Researcher: The target is a YbgC/FadM family acyl-CoA thioesterase from Campylobacterales: MNIRVYYEDTDAGGIVYHTKYINFCERARSDIFFNNGMMPGIGEKSGFVVRKINADFLGSAKLGDLLTVKNTLLQLKRSSAILLQEIYREKEKLFGMEIVLVYMENGRVSRIPEKFRTLFSTTEE

The starting design is a 67-residue minibinder: RTAFQRLMDLMYRVQKKLRAIDPDARVTMTLNVEDDPNGGIDFRLIVRHGDDVYVFYSLKQLEDFLQ

Folding the sequences together gives this model.
Amino acid sequence: MNIRVYYEDTDAGGIVYHTKYINFCERARSDIFFNNGMMPGIGEKSGFVVRKINADFLGSAKLGDLLTVKNTLLQLKRSSAILLQEIYREKEKLFGMEIVLVYMENGRVSRIPEKFRTLFSTTEE
Amino acid sequence: RTAFQRLMDLMYRVQKKLRAIDPDARVTMTLNVEDDPNGGIDFRLIVRHGDDVYVFYSLKQLEDFLQ
């Protein structure tokens, strides 16, 4: 997934706000579903919630940078998945995040549906 | 604005403060966050600026650093 940094992402000095790296990663996670004609949940009361984030902010992006977000599946359990999300400017890694997602259905932890498990198994693209 | 968004803003302000003190030294950060059912956040933030290391466990600690 490629993202261009625009004025709305930056402060007056052209430096990207820290929250934007999290938002870019969220878009990249959503695209796993959207690019396959799916929504990230089944029905109105199901979907993934974030349980844990371990993130490294290694460098600063700036106005006009072209960033690449890479998604890697680290672990897939019955009700949870761990993704590694990395943001690069060319060959430079600016941000890395391990994120633990838990599937919820009607307010309870539930097994990740098979169609979503299949999507996660092919995320290396 | 949520507690997570406040944390992101405070991290940004810490970076700007440290870069103003020594612009030649890199600022990197490592953040660990877990879900908090009470609507707050449970986190540890490590900030590295050259050879200096700062550790924060609360929004108040970050706010105090920025005063």
């Amino acid at each position: 997934m490629n993202i261009r940094v625009y004025y709305e992402d930056t402060d007056a000095g052209g430096i990207v706000y820290h929250t934007k790296y999290i938002n870019f990663c969220e878009r990249a996670r959503s695209d796993i579903f959207f690019n396959n004609g799916m929504m990230p949940g089944i029905g109105e009361k199901s979907g993934f919630v974030v349980r844990k984030i371990n993130a490294d902010f290694l460098g600063s992006a700036k106005l006009g940078d072209l960033l690449t977000v890479k998604n890697t599946l680290l672990q897939l359990k019955r009700s949870s998945a761990i993704l590694l999300q990395e943001i690069y400017r060319e060959k430079e890694k600016l941000f890395g995040m391990e994120i633990v997602l838990v599937y919820m259905e009607n307010g309870r932890v539930s097994r990740i549906p098979e169609k979503f498990r299949t999507l996660f198994s092919t995320t290396e693209e | 604005r949520t507690a997570f968004q406040r944390l992101m803003d405070l991290m940004y302000r810490v970076q700007k403060k440290l870069r103003a003190i020594d612009p030649d030294a890199r600022v990197t950060m490592t953040l660990n966050v877990e879900d908090d059912p009470n609507g707050g956040i449970d986190f540890r933030l490590i900030v590295r600026h050259g050879d200096d290391v700062y550790v924060f466990y609360s929004l108040k600690q970050l706010e105090d650093f920025l005063q």

Where do they meet?

Modeller: The binder's first strand runs alongside a target strand. Its Met29, Leu31, Val33 and Asp35 form backbone hydrogen bonds with target Phe57, Ala55, Ile53 and Arg51, respectively. The binder's first helix lies over a neighbouring patch, including the target's loop residues Asp11 and Tyr17 and its helical His18, Thr19 and Ile22. All structures and effects here come from computer prediction, not measurement. Each variant is built on and compared with the best design so far, called the reference.

Researcher: What happens with Met29 to Gln and Val33 to Asp in the binder?

Modeller: This variant is predicted to bind far more weakly. In the reference, both residues pair with the target strand, and Met29 rests against target Phe57. The variant cannot be placed reliably, so its contacts are unknown. A charge beside the target's hydrophobic Ile53 may be costly, but the two swaps cannot be judged separately.

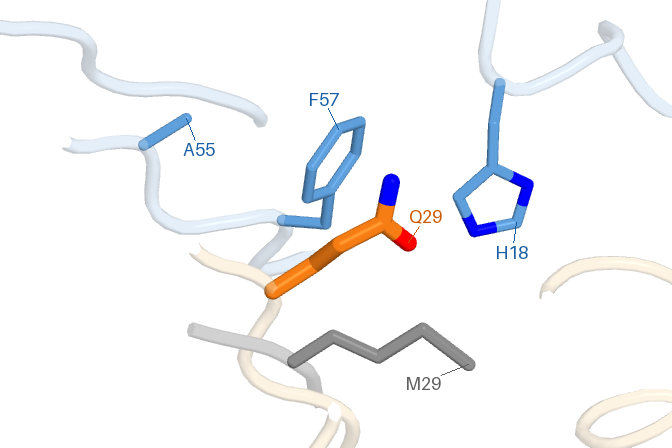
Met29 to Gln, laid onto the reference pose near target His18, Ala55 and Phe57, with the old side chain gray, the new one orange and target residues blue. The close-ups each come from a single predicted structure, whose polar contacts are dashed; the text counts only contacts that most of the models share.

Researcher: And Lys16 to Ala with Val33 to Met?

Modeller: The pair is expected to neither help nor hurt. Alanine gives up the helix's Lys16 salt bridge to target Asp11, while binder Arg19 gains one there. Met33 keeps the backbone bond and adds packing against target Ile53. Gains may offset losses, and the starting design remains the reference.

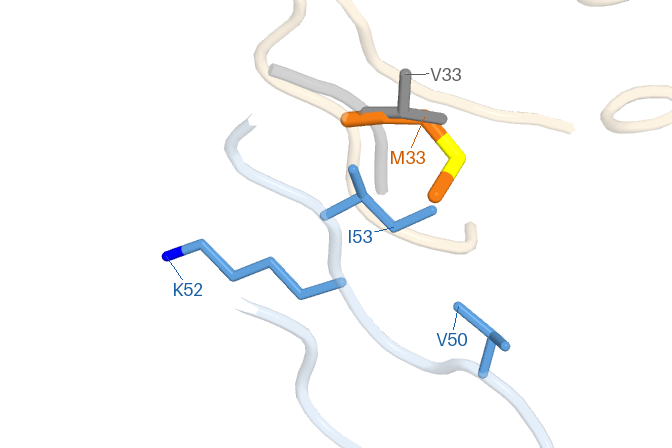
Val33 to Met, shown with target Val50, Lys52 and Ile53.

Researcher: What about Phe4 to Tyr and Tyr12 to Trp, both in the first helix?

Modeller: Together they are predicted to destabilize the complex. Phe4 sits against target Ile22 and Ile53, which the more polar tyrosine only grazes. Trp12 lies against target Asp11, Ile15 and Tyr17, but lacks the old hydrogen bond to Asp11 and the contact with target His18. Either swap could be responsible, and neither is kept.

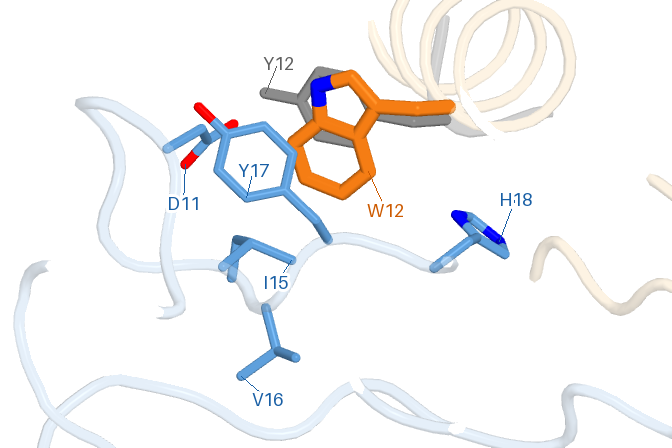
Tyr12 to Trp among target Asp11, Ile15, Tyr17 and His18.

Researcher: How does Arg26 to Phe fare with Val33 to Ile?

Modeller: That variant is expected to be a weaker binder. Arg26, in a binder loop, hydrogen-bonds to the backbone of target Leu58, which a phenyl ring cannot do. Ile33 preserves the strand pairing. Elsewhere, binder Phe4 loses target Ile53 while binder Met8 gains target Ile22. With these changes mixed together, the cause is uncertain.

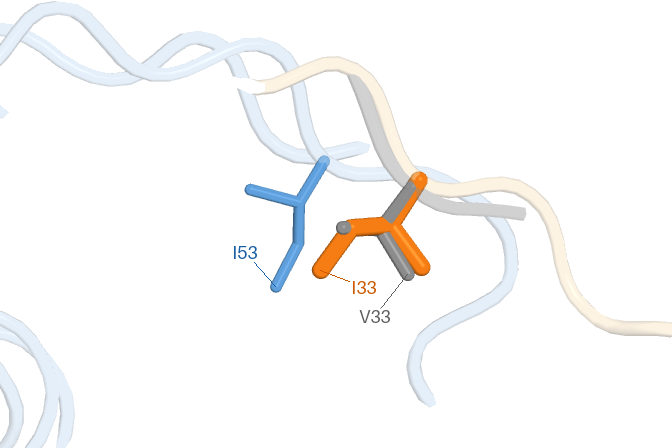
Val33 to Ile beside target Ile53.

Researcher: Take Met8 to Leu and Glu34 to Leu.

Modeller: Predicted binding is about the same, so the reference stands. On the helix, Leu8 keeps methionine's contact with target Thr19 and also reaches target Ile22. On the strand, Leu34 loses glutamate's packing and salt bridge with target Lys52. Either that bridge is worth little or the extra helix packing compensates.

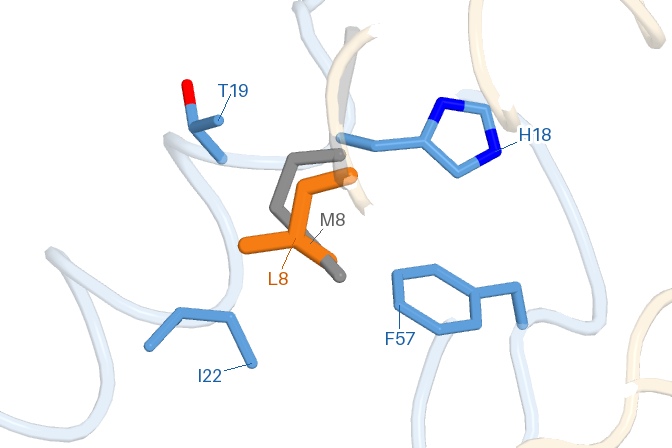
Met8 to Leu with target His18, Thr19, Ile22 and Phe57.

Researcher: What do Tyr12 to Asp and Val27 to Leu do?

Modeller: They are predicted to stabilize the complex, and this variant becomes the reference. Tyr12 hydrogen-bonds to target Asp11, whereas the smaller Asp12 bonds to target Thr19 and stays against target Tyr17. Nearby, binder Met8 gains target Ile22, binder Met11 gains target Thr19, and binder Gln15 trades packing against target His18 for a bond to the target's Val16 backbone. On the strand, Leu27 just exchanges a faint contact with target Phe57 for one with His18. A smaller residue at position 12 may let the helix settle better, though neither swap is isolated.

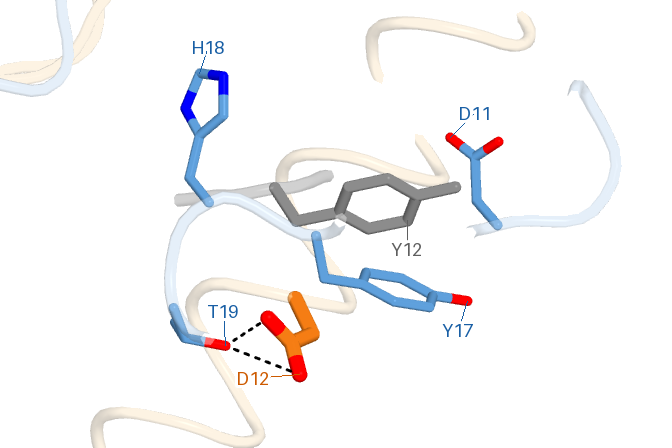
Tyr12 to Asp, surrounded by target Asp11, Tyr17, His18 and Thr19.

Researcher: On that background, what about Thr30 to Ser and Asp35 to Ile?

Modeller: This variant is predicted to bind more tightly, and both strand swaps carry forward. Ser30 keeps threonine's hydrogen bond to target Asp56. Ile35 retains the backbone bond to target Arg51 and adds contact with target Val50, a hydrophobic neighbour that plausibly suits it better than aspartate. Binder Leu27 and Val33 also settle against target His18 and Ile53, and binder Glu34 bridges to target Lys52, so the gain may be spread along the strand.

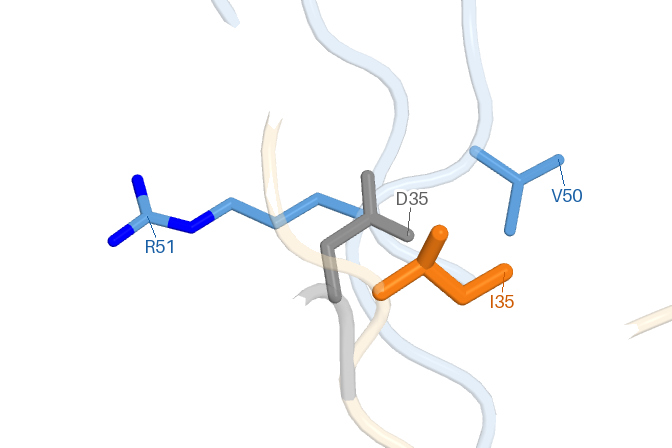
Asp35 to Ile next to target Val50 and Arg51.

Researcher: And Met8 to Leu with Met11 to His?

Modeller: The complex is predicted to be about as stable, and neither helix swap is kept. Leu8 covers target Thr19 and Ile22, as methionine does. His11 stays against target Phe57 and trades the Thr19 contact for packing and a hydrogen bond with target His18. Binder Asp12 gains bonds to the target backbone, but binder Leu27 and Val33 lose their packing, perhaps cancelling any benefit.

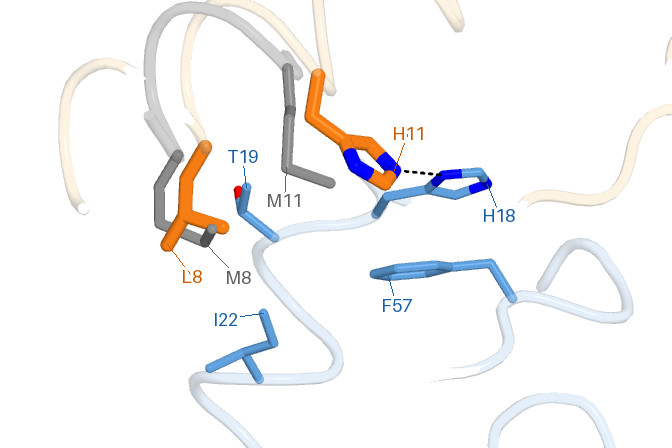
Met11 to His and Met8 to Leu, facing target His18, Thr19, Ile22 and Phe57.

Researcher: What comes of Arg19 to Met and Met29 to Asp?

Modeller: Little change in binding is expected, so the reference holds. Met19 loses arginine's salt bridge to target Asp11 and its contact with target Ile15. Asp29 keeps both the backbone bond and the packing with target Phe57, and adds a hydrogen bond to target His18. That polar partner may explain how a charge is tolerated here.

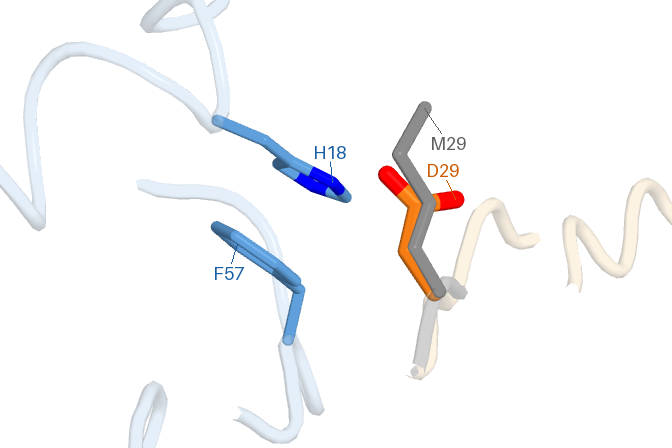
Met29 to Asp near target His18 and Phe57.

Researcher: How about Lys16 to Asp and Ser30 to Lys?

Modeller: The result is expected to be a stronger binder, and it becomes the reference. Lys16 only brushes target Tyr17, while Asp16 rests against it and forms a hydrogen bond, despite the like charge of target Asp11 nearby. Lys30 replaces a hydrogen bond to target Asp56 with a salt bridge. Binder Arg19 also gains a bond to the backbone of target Gly13. Any of these could contribute.

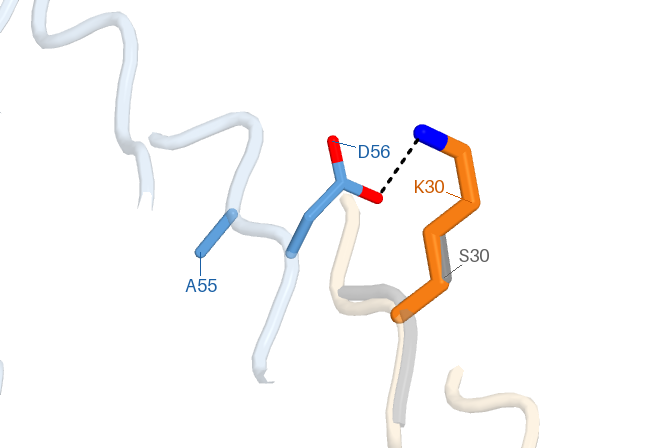
Ser30 to Lys opposite target Ala55 and Asp56.

Researcher: Consider Asp16 to Glu with Glu34 to Asn.

Modeller: This is predicted to bind about as tightly as the reference. Glu16 keeps the interactions with target Tyr17 without the close approach to target Asp11. Asn34 loses the salt bridge to target Lys52, while binder Ile35 gains packing against target Arg51. Reduced repulsion may balance lost attraction, or both may be minor.

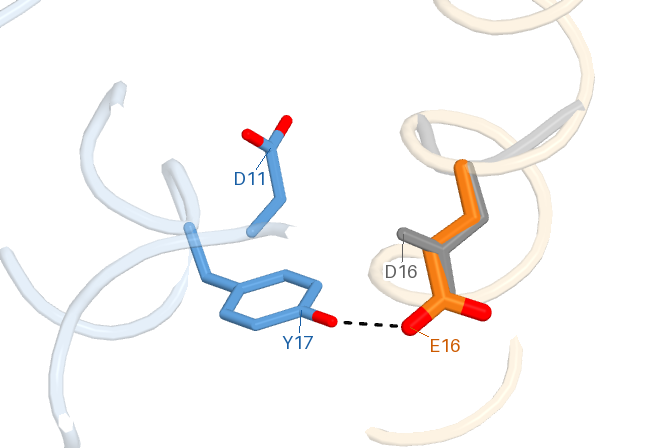
Asp16 to Glu with target Asp11 and Tyr17.

Researcher: What about Arg26 to Pro and Leu62 to Ile?

Modeller: They are expected to make no real difference. Proline loses the hydrogen bond to target Leu58, and position 62, in the binder's second helix, has no lasting target contact with either side chain. The Arg26 bond therefore looks dispensable, and its loss alone probably does not explain the earlier Phe26 variant.

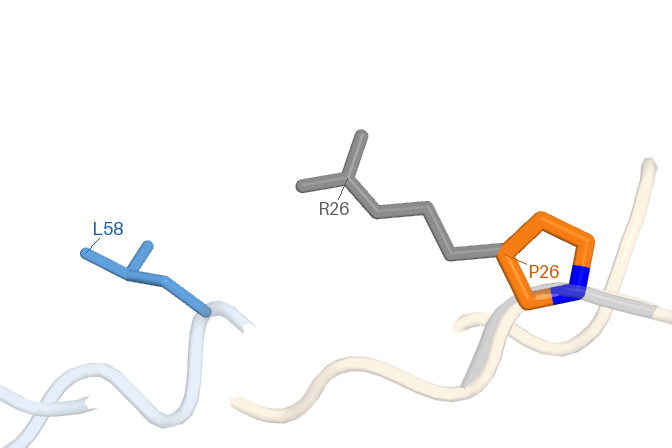
Arg26 to Pro beside target Leu58.

Researcher: And Leu31 to Lys with Glu34 to Lys?

Modeller: These swaps are predicted to destabilize the complex severely. In the reference, Leu31 pairs with target Ala55 and Glu34 bridges to target Lys52. No trustworthy arrangement emerges for the variant, so I can only infer that Lys34 might repel Lys52, while Lys31 would bring a charge into hydrophobic surroundings.

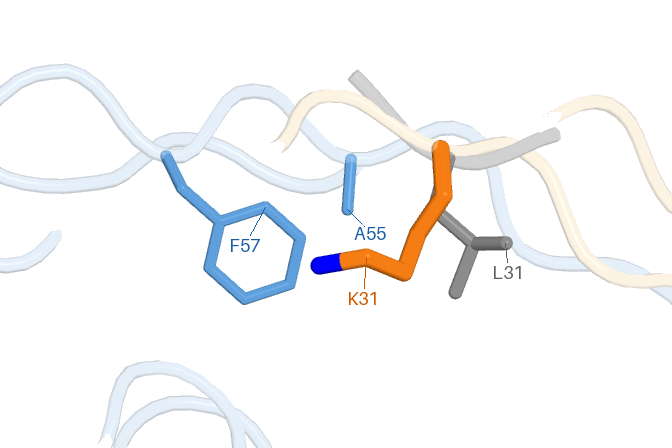
Leu31 to Lys, laid onto the reference pose by target Ala55 and Phe57.

Researcher: How do Arg19 to Met and Glu34 to Tyr compare?

Modeller: Predicted binding stays roughly level. Met19 still touches target Ile15 but gives up arginine's bonds to target Asp11 and Gly13. Tyr34 leans on target Arg51 instead of bridging to target Lys52. Both salt bridges disappear at no clear cost, suggesting that neither is essential.

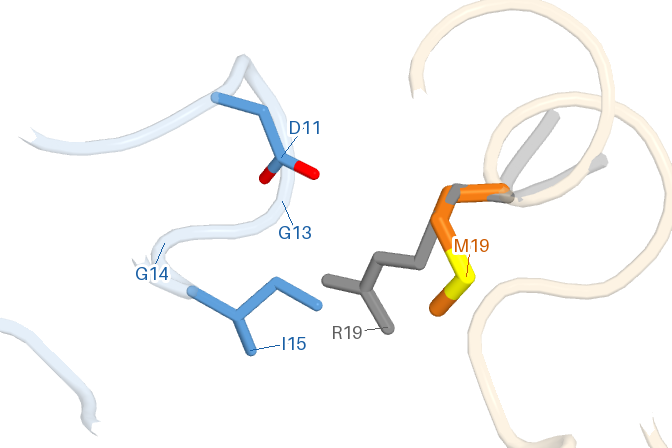
Arg19 to Met near target Asp11, Gly13, Gly14 and Ile15.

Researcher: What happens with Asp16 to Ser and Leu31 to Lys?

Modeller: The variant is expected to be a much weaker binder. Ser16 loses the hydrogen bond to target Tyr17 and hardly reaches it. Lys31 keeps the backbone bond to target Ala55, but its side chain lies against target Ile22 and Phe57, and binder Val33 loses its packing with target Ile53. Both Lys31 variants fare badly, which points to a cost for placing charge among these nonpolar residues, although each carries another swap.

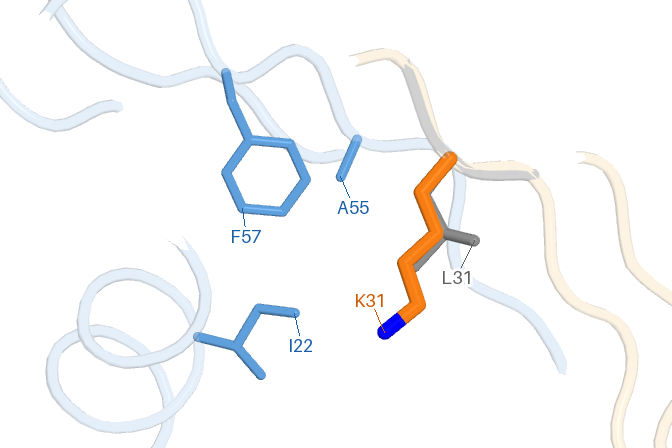
Leu31 to Lys with target Ile22, Ala55 and Phe57.

Researcher: Take Asn32 to Ser and Ile35 to Leu.

Modeller: No appreciable change in stability is predicted. Serine preserves the hydrogen bond to target Asn54. Leucine keeps the contact with target Val50 and the backbone bond to target Arg51, and adds packing there. Each seems able to do its predecessor's job, and the reference is unchanged.

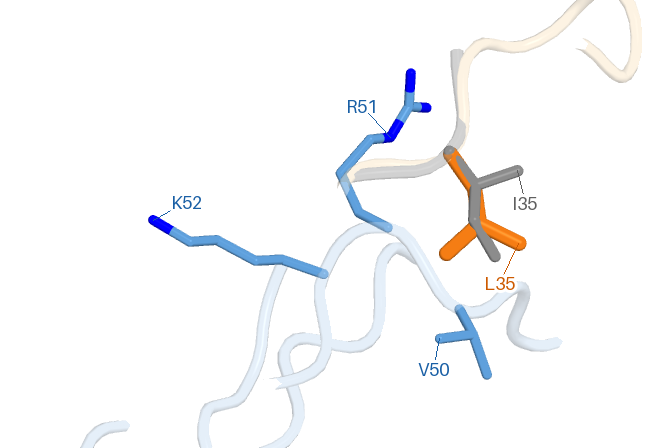
Ile35 to Leu alongside target Val50, Arg51 and Lys52.

Researcher: What about Arg26 to Lys and Lys30 to Ser?

Modeller: This should be a comparable binder, according to the prediction. Lys26 only skims target Leu58, losing the hydrogen bond, and Ser30 returns from a salt bridge to a hydrogen bond with target Asp56. That hints that the earlier gain with Asp16 and Lys30 owes more to Asp16, without proving it.

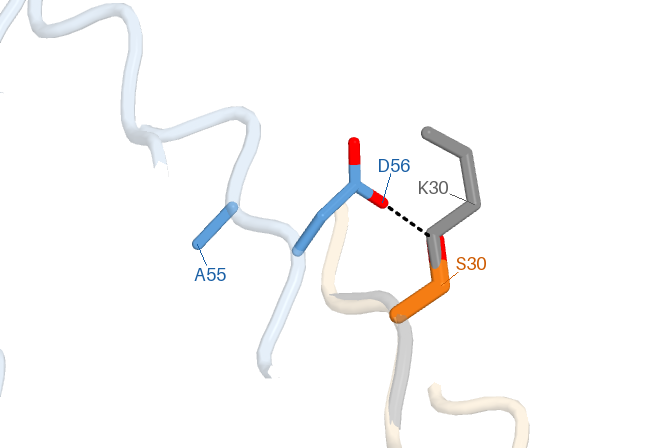
Lys30 to Ser opposite target Ala55 and Asp56.

Researcher: And Leu31 to Asp with Asn32 to Met?

Modeller: That pair is expected to hurt greatly. Asp31 keeps the backbone bond to target Ala55, but Met32 loses the hydrogen bond to target Asn54. Binder Glu34 also loses its salt bridge, while the backbone of binder Leu27 gains a bond to target His18. A charge at position 31 again accompanies a large drop, suggesting a need for a nonpolar side chain, though Met32 may share the blame.

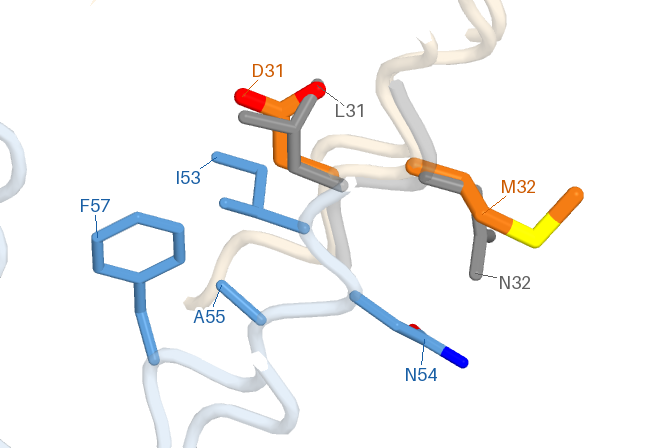
Leu31 to Asp and Asn32 to Met, along target Ile53, Asn54, Ala55 and Phe57.

Researcher: What do Ile21 to Glu and Lys30 to Ser do?

Modeller: They are predicted to leave binding much as it is. Position 21, in the first helix, makes no persistent target contact before or after. Ser30 again hydrogen-bonds to target Asp56, apparently an adequate substitute for the salt bridge.

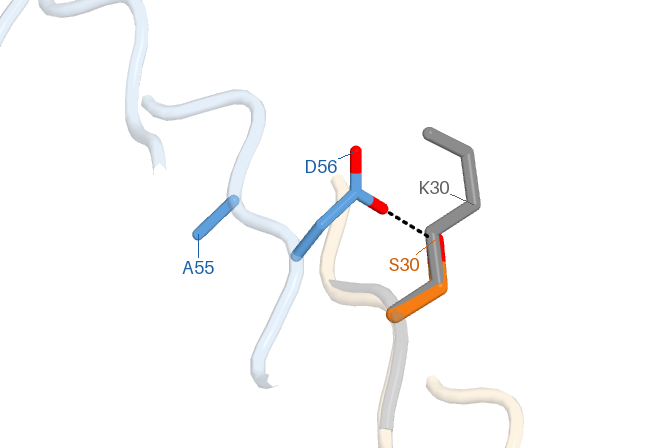
Lys30 to Ser, shown with target Ala55 and Asp56.

Researcher: Which design comes out best overall?

Modeller: The reference carrying Tyr12 to Asp, Lys16 to Asp, Val27 to Leu, Thr30 to Lys and Asp35 to Ile. It is predicted to bind far more tightly than the start, with a confidently modelled interface. Its sequence is: RTAFQRLMDLMDRVQDKLRAIDPDARLTMKLNVEIDPNGGIDFRLIVRHGDDVYVFYSLKQLEDFLQ

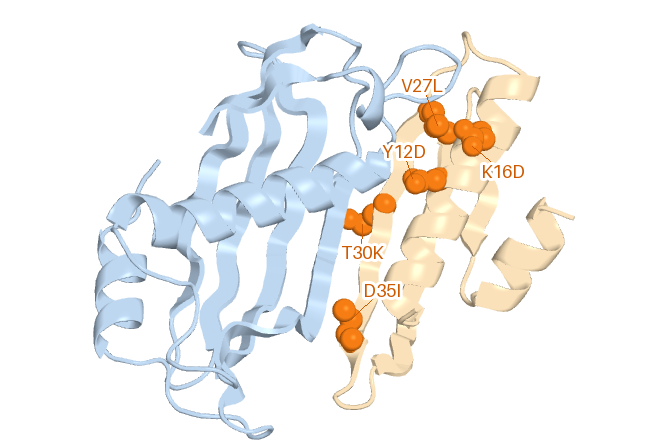
The whole final complex, with the target pale blue, the binder pale orange and side chains that differ from the start as orange spheres.

Researcher: So what does this target want from a binder?

Modeller: The predictions favor a strand whose positions 29, 31, 33 and 35 pair with the target backbone. They favor leucine at 31 and a hydrophobic residue, isoleucine or leucine, at 35 beside target Val50. Positions 30 and 32 suit polar side chains that can bond to target Asp56 and Asn54.

On the helix, they favor nonpolar packing from Phe4, Met8 and Met11, with Leu8 and His11 tolerated together. They also favor a small hydrogen-bonding aspartate at 12 for target Thr19, and aspartate or glutamate at 16 for target Tyr17. The salt bridges from binder positions 19, 30 and 34 appear replaceable.

Above all, the predictions argue against either charge at 31. They also disfavor Gln29 with Asp33, Tyr4 with Trp12, and Phe26 with Ile33. Because the swaps come in pairs, preferences at single positions remain inferences.